Designing a minibinder against an Aeromonas head decoration protein

The target, a head decoration protein from Aeromonas, has this sequence: MKLGTQQKTRTDVMQYCIDGQFAVKTIELPSALTADLKAGDCIDPATGALLTGTATEVAVVADLTLKGSKTVIVFNKHVILFKNSLTAASGAGVTKAIELIEADPFIQFSK

The starting binder is a helical design of 67 residues: MSIYEKLEQVLNEVTKELPKKSEKEIEEKLEEKFKKVIDEASKDPDAARIVNRTYEKAKEFIKRYFQ

A model of the two together, with the target as the first chain:
């Protein structure tokens, strides 16, 4: 059983935010998660699946979310994220996530 | 419009410019936009606290973006 040493928290992924009111939002999924999600996981917001290289949308998980949940807290606006803290289904998924986030005017990466 | 909605609007207007403008230009735009909001909020102590805190956080946000 894992105890707290391998799970990233929100602050491992988020360098800074202007206000928590804007920084995160809750998304609802059509089906319950089939695996745990951790902070920094890049998912398809329509399904909760870890991102692949062919994705067209992304959300970045802000908080640990257990298998069976139908809701996920994700980053929203006016946040700066650590690019190197992102994970996905594959390296191609991480590359796609970075591309999609760089196109979003309201989420930034640290330089 | 709630104070948070107004702040979000101002922040959206300023942060959209981050990839297009220099740090100084962004800081000047932030100051310009927030001066008006600070003045409008000054008569309500709770709104004034939120606006001033948000302004300070936004200034730090811009510095971190350009580091």
């Amino acid at each position: 059983m894992k105890l707290g040493t391998q799970q990233k928290t929100r602050t491992d992924v988020m360098q800074y935010c202007i206000d928590g009111q804007f920084a995160v939002k809750t998304i609802e999924l059509p089906s319950a998660l089939t695996a745990d999600l951790k902070a920094g996981d890049c998912i398809d917001p329509a399904t909760g699946a870890l991102l692949t290289g062919t994705a067209t949308e992304v959300a970045v998980v802000a908080d640990l979310t257990l298998k069976g949940s139908k809701t996920v807290i994700v980053f929203n606006k006016h946040v700066i994220l650590f690019k190197n803290s992102l994970t996905a289904a594959s390296g191609a998924g991480v590359t796609k996530a970075i591309e999609l986030i760089e196109a979003d005017p309201f989420i930034q990466f640290s330089k | 419009m709630s104070i948070y909605e107004k702040l979000e609007q101002v922040l959206n207007e300023v942060t959209k410019e981050l990839p297009k403008k220099s740090e100084k230009e962004i800081e000047e735009k932030l100051e310009e936009k927030f001066k008006k909001v600070i003045d409008e909020a000054s008569k309500d102590p709770d709104a004034a606290r939120i606006v001033n805190r948000t302004y300070e956080k936004a200034k730090e946000f811009i510095k971190r973006y350009f580091q």

The site on the target combines strand residues Y16, V79, I80 and Q108, loop residues I18, K77, H78 and F106, and helical residues Q21 and F22. The binder meets it with helices 1 and 3. All structures and changes in binding described here are computed, not measured. Each variant is made from the parent sequence, meaning the best design so far, and compared with it.

The first variant pairs L11R and T15K in helix 1. L11 rests against target I18, F22 and H78, and T15 hydrogen-bonds to that histidine. The prediction places this variant far below the parent sequence. No reliable bound structure emerges, perhaps because two long, positive side chains fit poorly on a largely nonpolar patch.

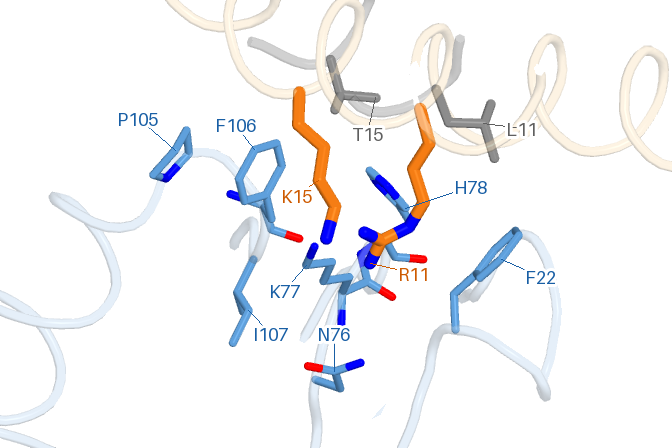
L11R and T15K overlaid on the parent's pose near target F22, H78 and F106, with old side chains gray, new ones orange and target residues blue. Dashes in these pictures mark polar contacts in a single prediction; the description keeps to bonds found in a majority of the models.

Next come L18R, F61L and R64E. Binder L18 touches target Q108, R64 lies against target Y16, and F61 sits among target Y16, I18, H78, V79, I80 and Q108. Should the binder carry all three, its predicted affinity falls sharply, and its placement becomes uncertain. Losing the central aromatic ring is a plausible cause, though the mutations cannot be separated.

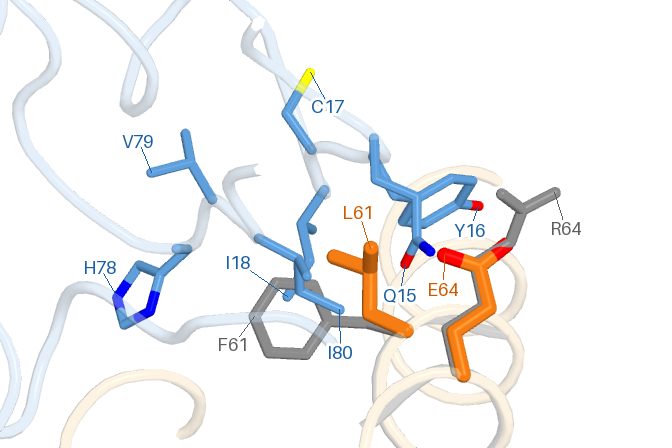
F61L and R64E overlaid on the parent's pose near target Y16, I18, H78 and I80.

R53E and E60V both alter helix 3, where R53 has no lasting target contact and E60 leans on target Y16. This variant is expected to bind much worse. V60 still reaches the tyrosine, although binder K57 stops packing against it. These small shifts do not explain so large a loss.

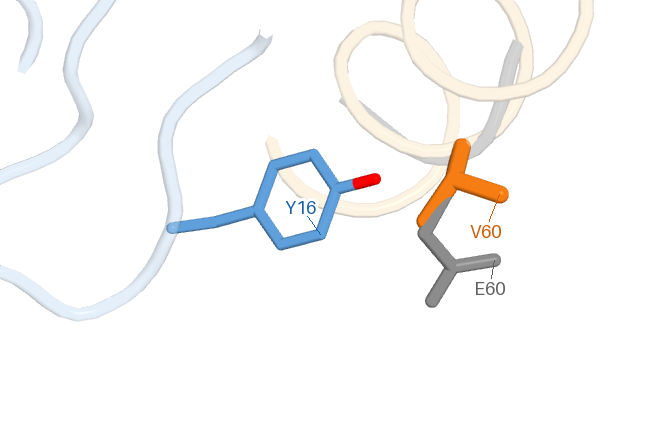
E60V beside target Y16.

T15E and R53M replace the threonine bonded to target H78 and, again, the free arginine. The outcome is a large loss of predicted binding. E15 keeps the hydrogen bond and M53 stays clear of the target, so the contacts offer no explanation.

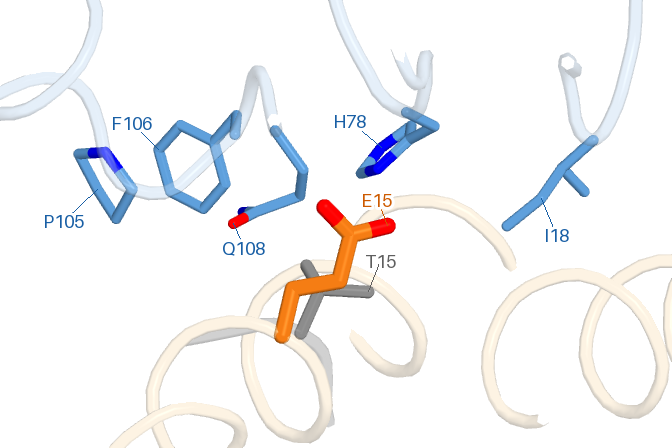
T15E near target I18, H78 and F106.

E60Q removes a charge beside target Y16, while Y65F removes a hydroxyl beside target Q108. The pair ranks below the parent sequence in modelled binding. Both new residues keep the old contacts, leaving the cause unclear.

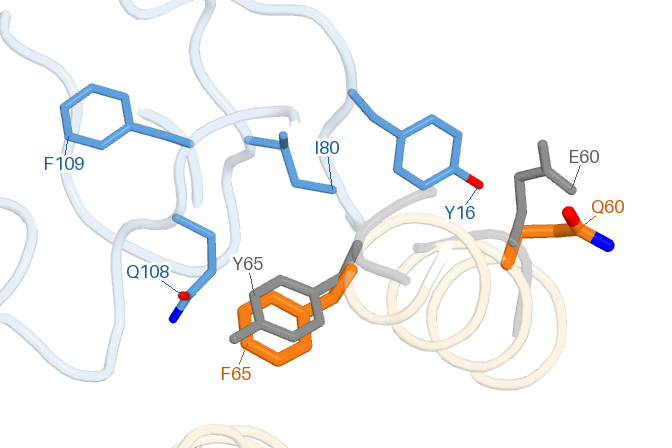
Y65F and E60Q with target Y16, I80 and Q108.

Another variant combines L11R and F61L with K57R. Binder K57 lies along target Y16 and I18 and makes a backbone hydrogen bond to the tyrosine. With these mutations, affinity is predicted to drop steeply, and no dependable binding arrangement is found. Disturbing the nonpolar contacts of both helices at once may be responsible.

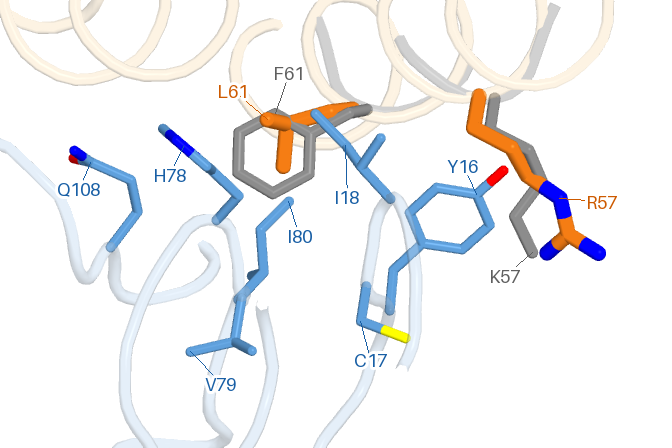
K57R and F61L overlaid on the parent's pose near target Y16, I18 and H78.

L18V shortens the side chain touching target Q108, and R64F puts a ring where arginine meets target Y16. This design is computed to bind much more weakly. F64 contacts target Q15 and Y16, but V18 loses its hold, and binder K16 leaves target F106. The added contact apparently cannot make up for a looser helix 1.

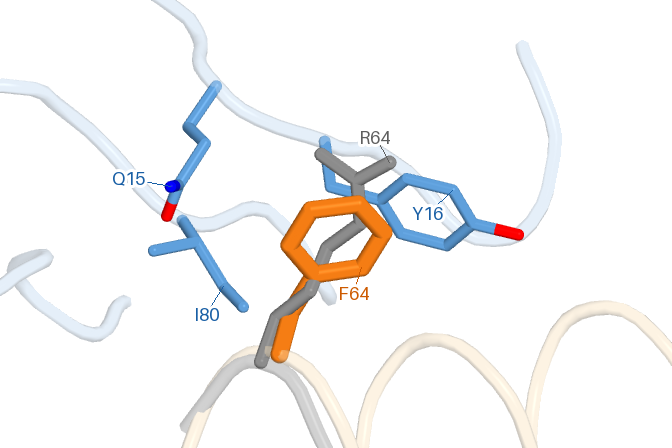
R64F with target Q15, Y16 and I80.

N12D and F61Y come next. N12 hydrogen-bonds to target H78 and touches target F106, while F61 fills the middle of the site. The result is a predicted gain in binding, and this variant becomes the parent sequence. D12 keeps the old contacts and adds a salt bridge to target K77. Y61 retains most of the ring's packing and hydrogen-bonds to the backbone of target V79. Binder R64 now reaches target I80, while L18 slips from target Q108. Either mutation could account for the gain, since each adds a polar partner with little change in shape.

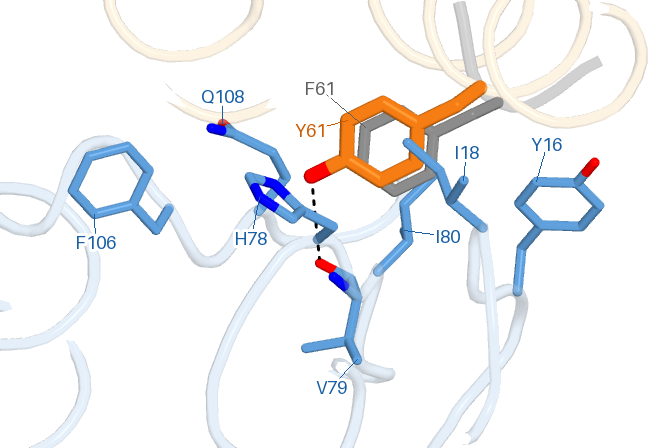
F61Y among target Y16, I18, H78, V79 and I80.

L7E and Y65E introduce two acids. In the new parent sequence, L7 touches target F22, and Y65 touches target Q108 and makes a backbone hydrogen bond to target K111. The calculation puts this variant below its parent. E65 keeps only the glutamine contact, E7 lands near the like-charged target D19, and binder Y4 and L11 both lose target F22. Repulsion may be shifting helix 1.

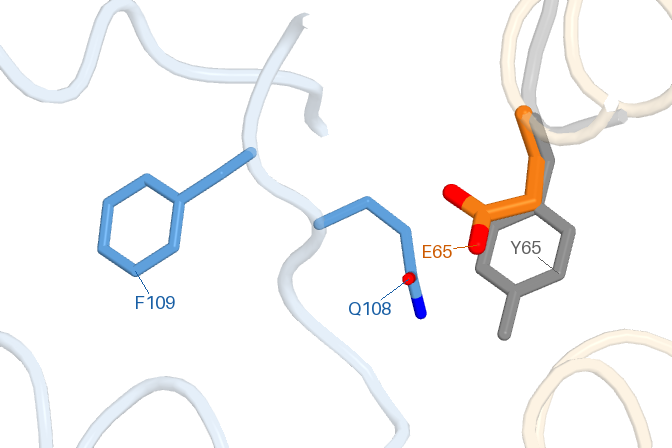
Y65E beside target Q108 and F109.

D12T, Y61V and R64V replace the salt bridge to target K77, the central ring, and the arginine lying on target Y16 and I80. If the binder takes all three, its expected affinity falls a long way. No convincing complex forms in the model, probably because these short side chains give up both charge pairing and packing.

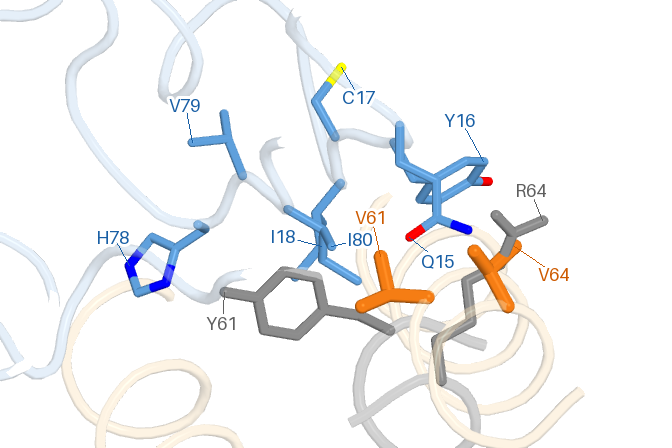
Y61V and R64V overlaid on the parent's pose near target Y16, I18, V79 and I80.

Y61H and R64K change the same two helix 3 residues, both of which touch target Y16 and I80. This version is predicted to bind far worse. H61 gains a hydrogen bond to target Q108 but loses target Y16 and the bond to target V79. K64 only grazes the surface, and binder Y65 loses its bond to target K111. A smaller, more polar ring seems to fill the site less well.

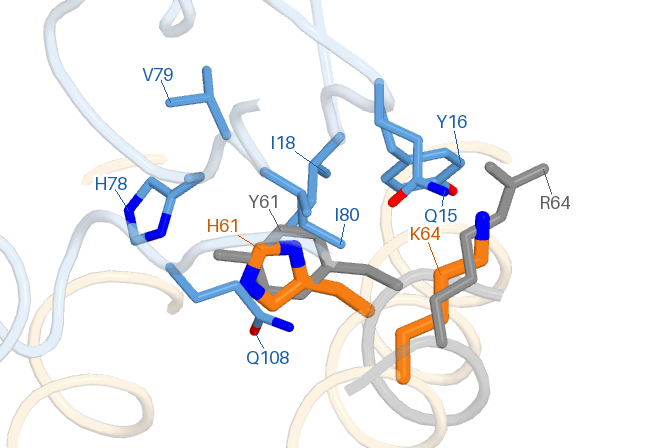
Y61H and R64K with target Y16, V79, I80 and Q108.

R64F returns, this time with F66Q, at a position without a stable target contact. The computed outcome is a large loss of binding. F64 trades target I80 for Q15, and Q66 merely brushes target K111. Binder E60 gains a hydrogen bond to target Y16, while Y65 loses its own to target K111. Both R64F variants fare badly, hinting that a rigid ring is a poor fit here.

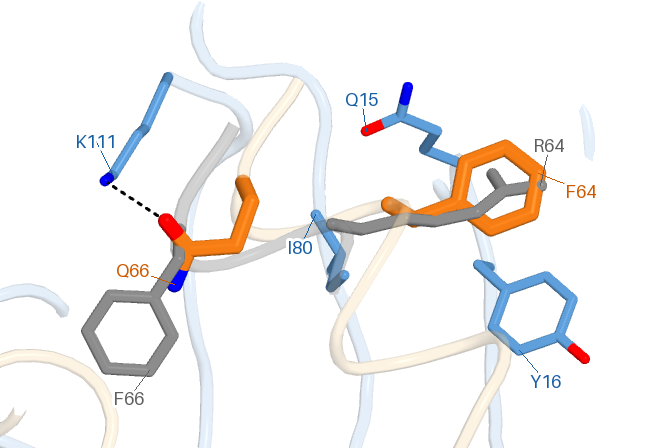
R64F and F66Q with target Q15, Y16, I80 and K111.

D12E and R64K preserve the charges of the residues facing target K77 and Y16, respectively. The model places the pair far below the parent sequence and cannot position it with confidence. Side-chain length and shape may matter as much as charge.

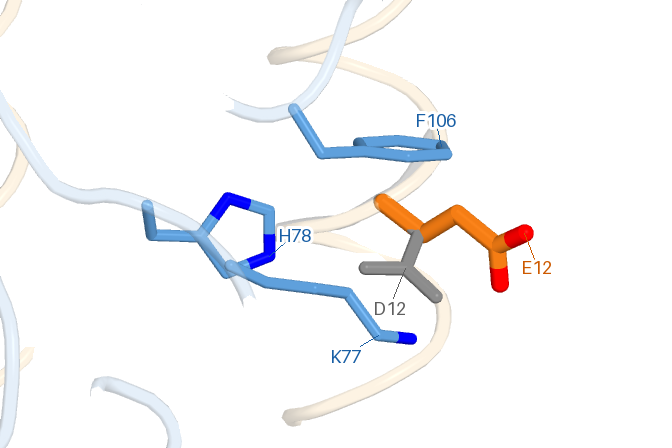
D12E overlaid on the parent's pose near target K77, H78 and F106.

Y4L, L18G and T54Y are tried together. Y4 rests on target Q21 and F22, L18 grazes target Q108, and T54 grazes target I18 and D19. Should the binder adopt them, predicted affinity drops heavily, with no trustworthy bound structure. Glycine could weaken helix 1, or the new tyrosine could crowd the target's loop.

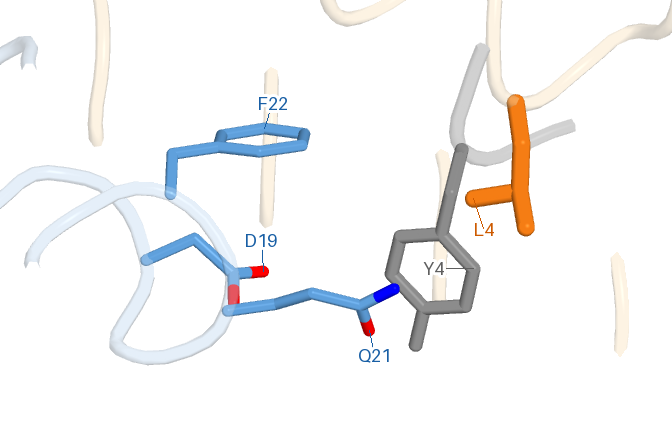
Y4L overlaid on the parent's pose near target D19, Q21 and F22.

E8G and K16I both lie in helix 1. E8 touches target F22 and forms a salt bridge with target K77, while K16 lies on target F106. This variant is expected to bind better, and it becomes the parent sequence. G8 gives up the salt bridge, and binder Y61 loses its bond to target V79, but I16 covers both P105 and F106 on the target. A nonpolar side chain plausibly suits those two rings, though its effect is not isolated.

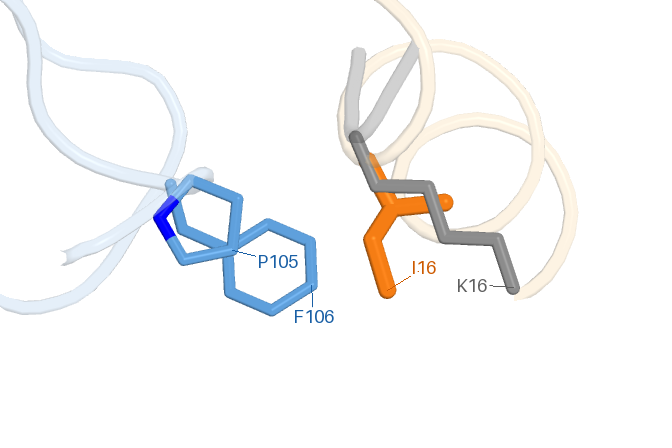
K16I against target P105 and F106.

Y4E and L7D put acids in place of two residues touching target F22, and K57R changes the lysine along target Y16 and I18. The outcome is a steep loss of predicted binding, with no well-defined complex. As with L7E, negative charge may be unwelcome near the target's F22 and D19.

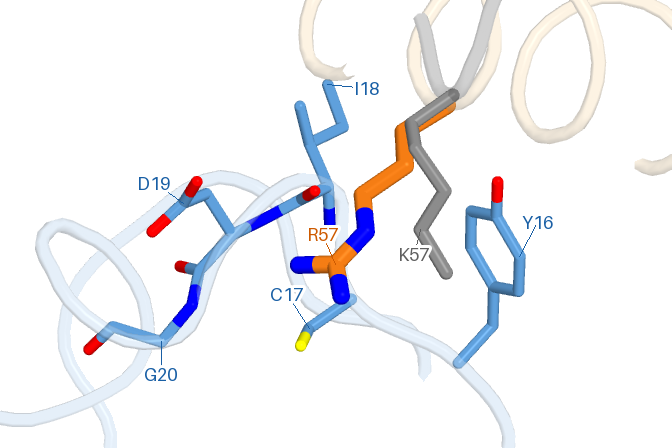
K57R overlaid on the parent's pose near target Y16, I18 and D19.

P19R, T54I and R64I span both helices. P19 has no consistent target contact, T54 skims target I18 and D19, and R64 lies on target Y16 and I80 while hydrogen-bonding to target Q15. The prediction ranks this variant above the parent sequence, so all three are kept. R19 hydrogen-bonds to the target backbone at E102, D104 and I107, and to target Q108. I54 settles against target D19, and I64 against target Q15, Y16 and I80. Elsewhere, binder L18 and A58 gain contacts, while L7 leaves target F22 and K57 loses its backbone bond. The arginine's new bonds and closer packing along helix 3 may both contribute.

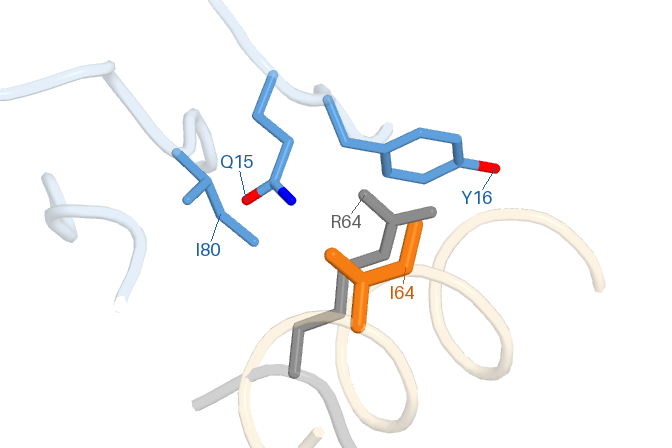
R64I with target Q15, Y16 and I80.

That variant is the best overall. It carries E8G, N12D, K16I, P19R, T54I, F61Y and R64I, has a confidently modelled interface, and is predicted to bind far better than the starting design: MSIYEKLGQVLDEVTIELRKKSEKEIEEKLEEKFKKVIDEASKDPDAARIVNRIYEKAKEYIKIYFQ

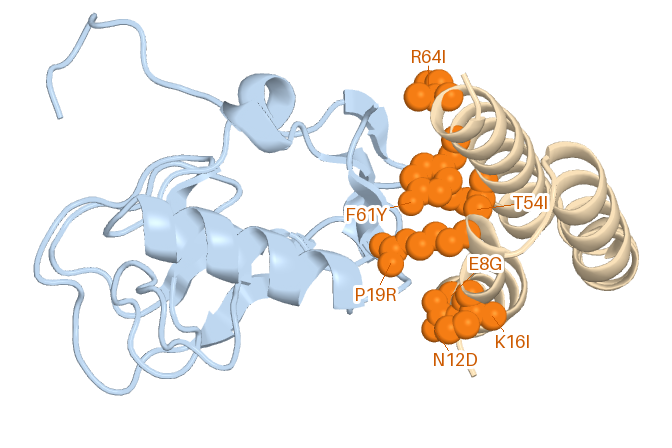
The final complex, with the target pale blue, the binder pale orange and side chains that differ from the start as orange spheres.

The predictions favor a large aromatic residue at binder position 61, preferably tyrosine, whose ring sits among target Y16, I18, H78 and I80 and which bonds to the backbone of target V79 in the final model. Around it they favor nonpolar side chains: leucine at 11 against target I18 and F22, isoleucine at 16 against target P105 and F106, and isoleucines at 54 and 64. The favored polar residues have specific partners, with binder D12 facing target K77 and H78, T15 bonding to target H78, and R19 reaching the target backbone from E102 to I107.

The predictions disfavor smaller residues at binder position 61, charge at 11, acids at 4 and 7, and phenylalanine or lysine at 64. They also favor keeping binder R53, which forms a salt bridge with target D19 in the final model. Because every variant changes several residues, these preferences are inferences from combinations.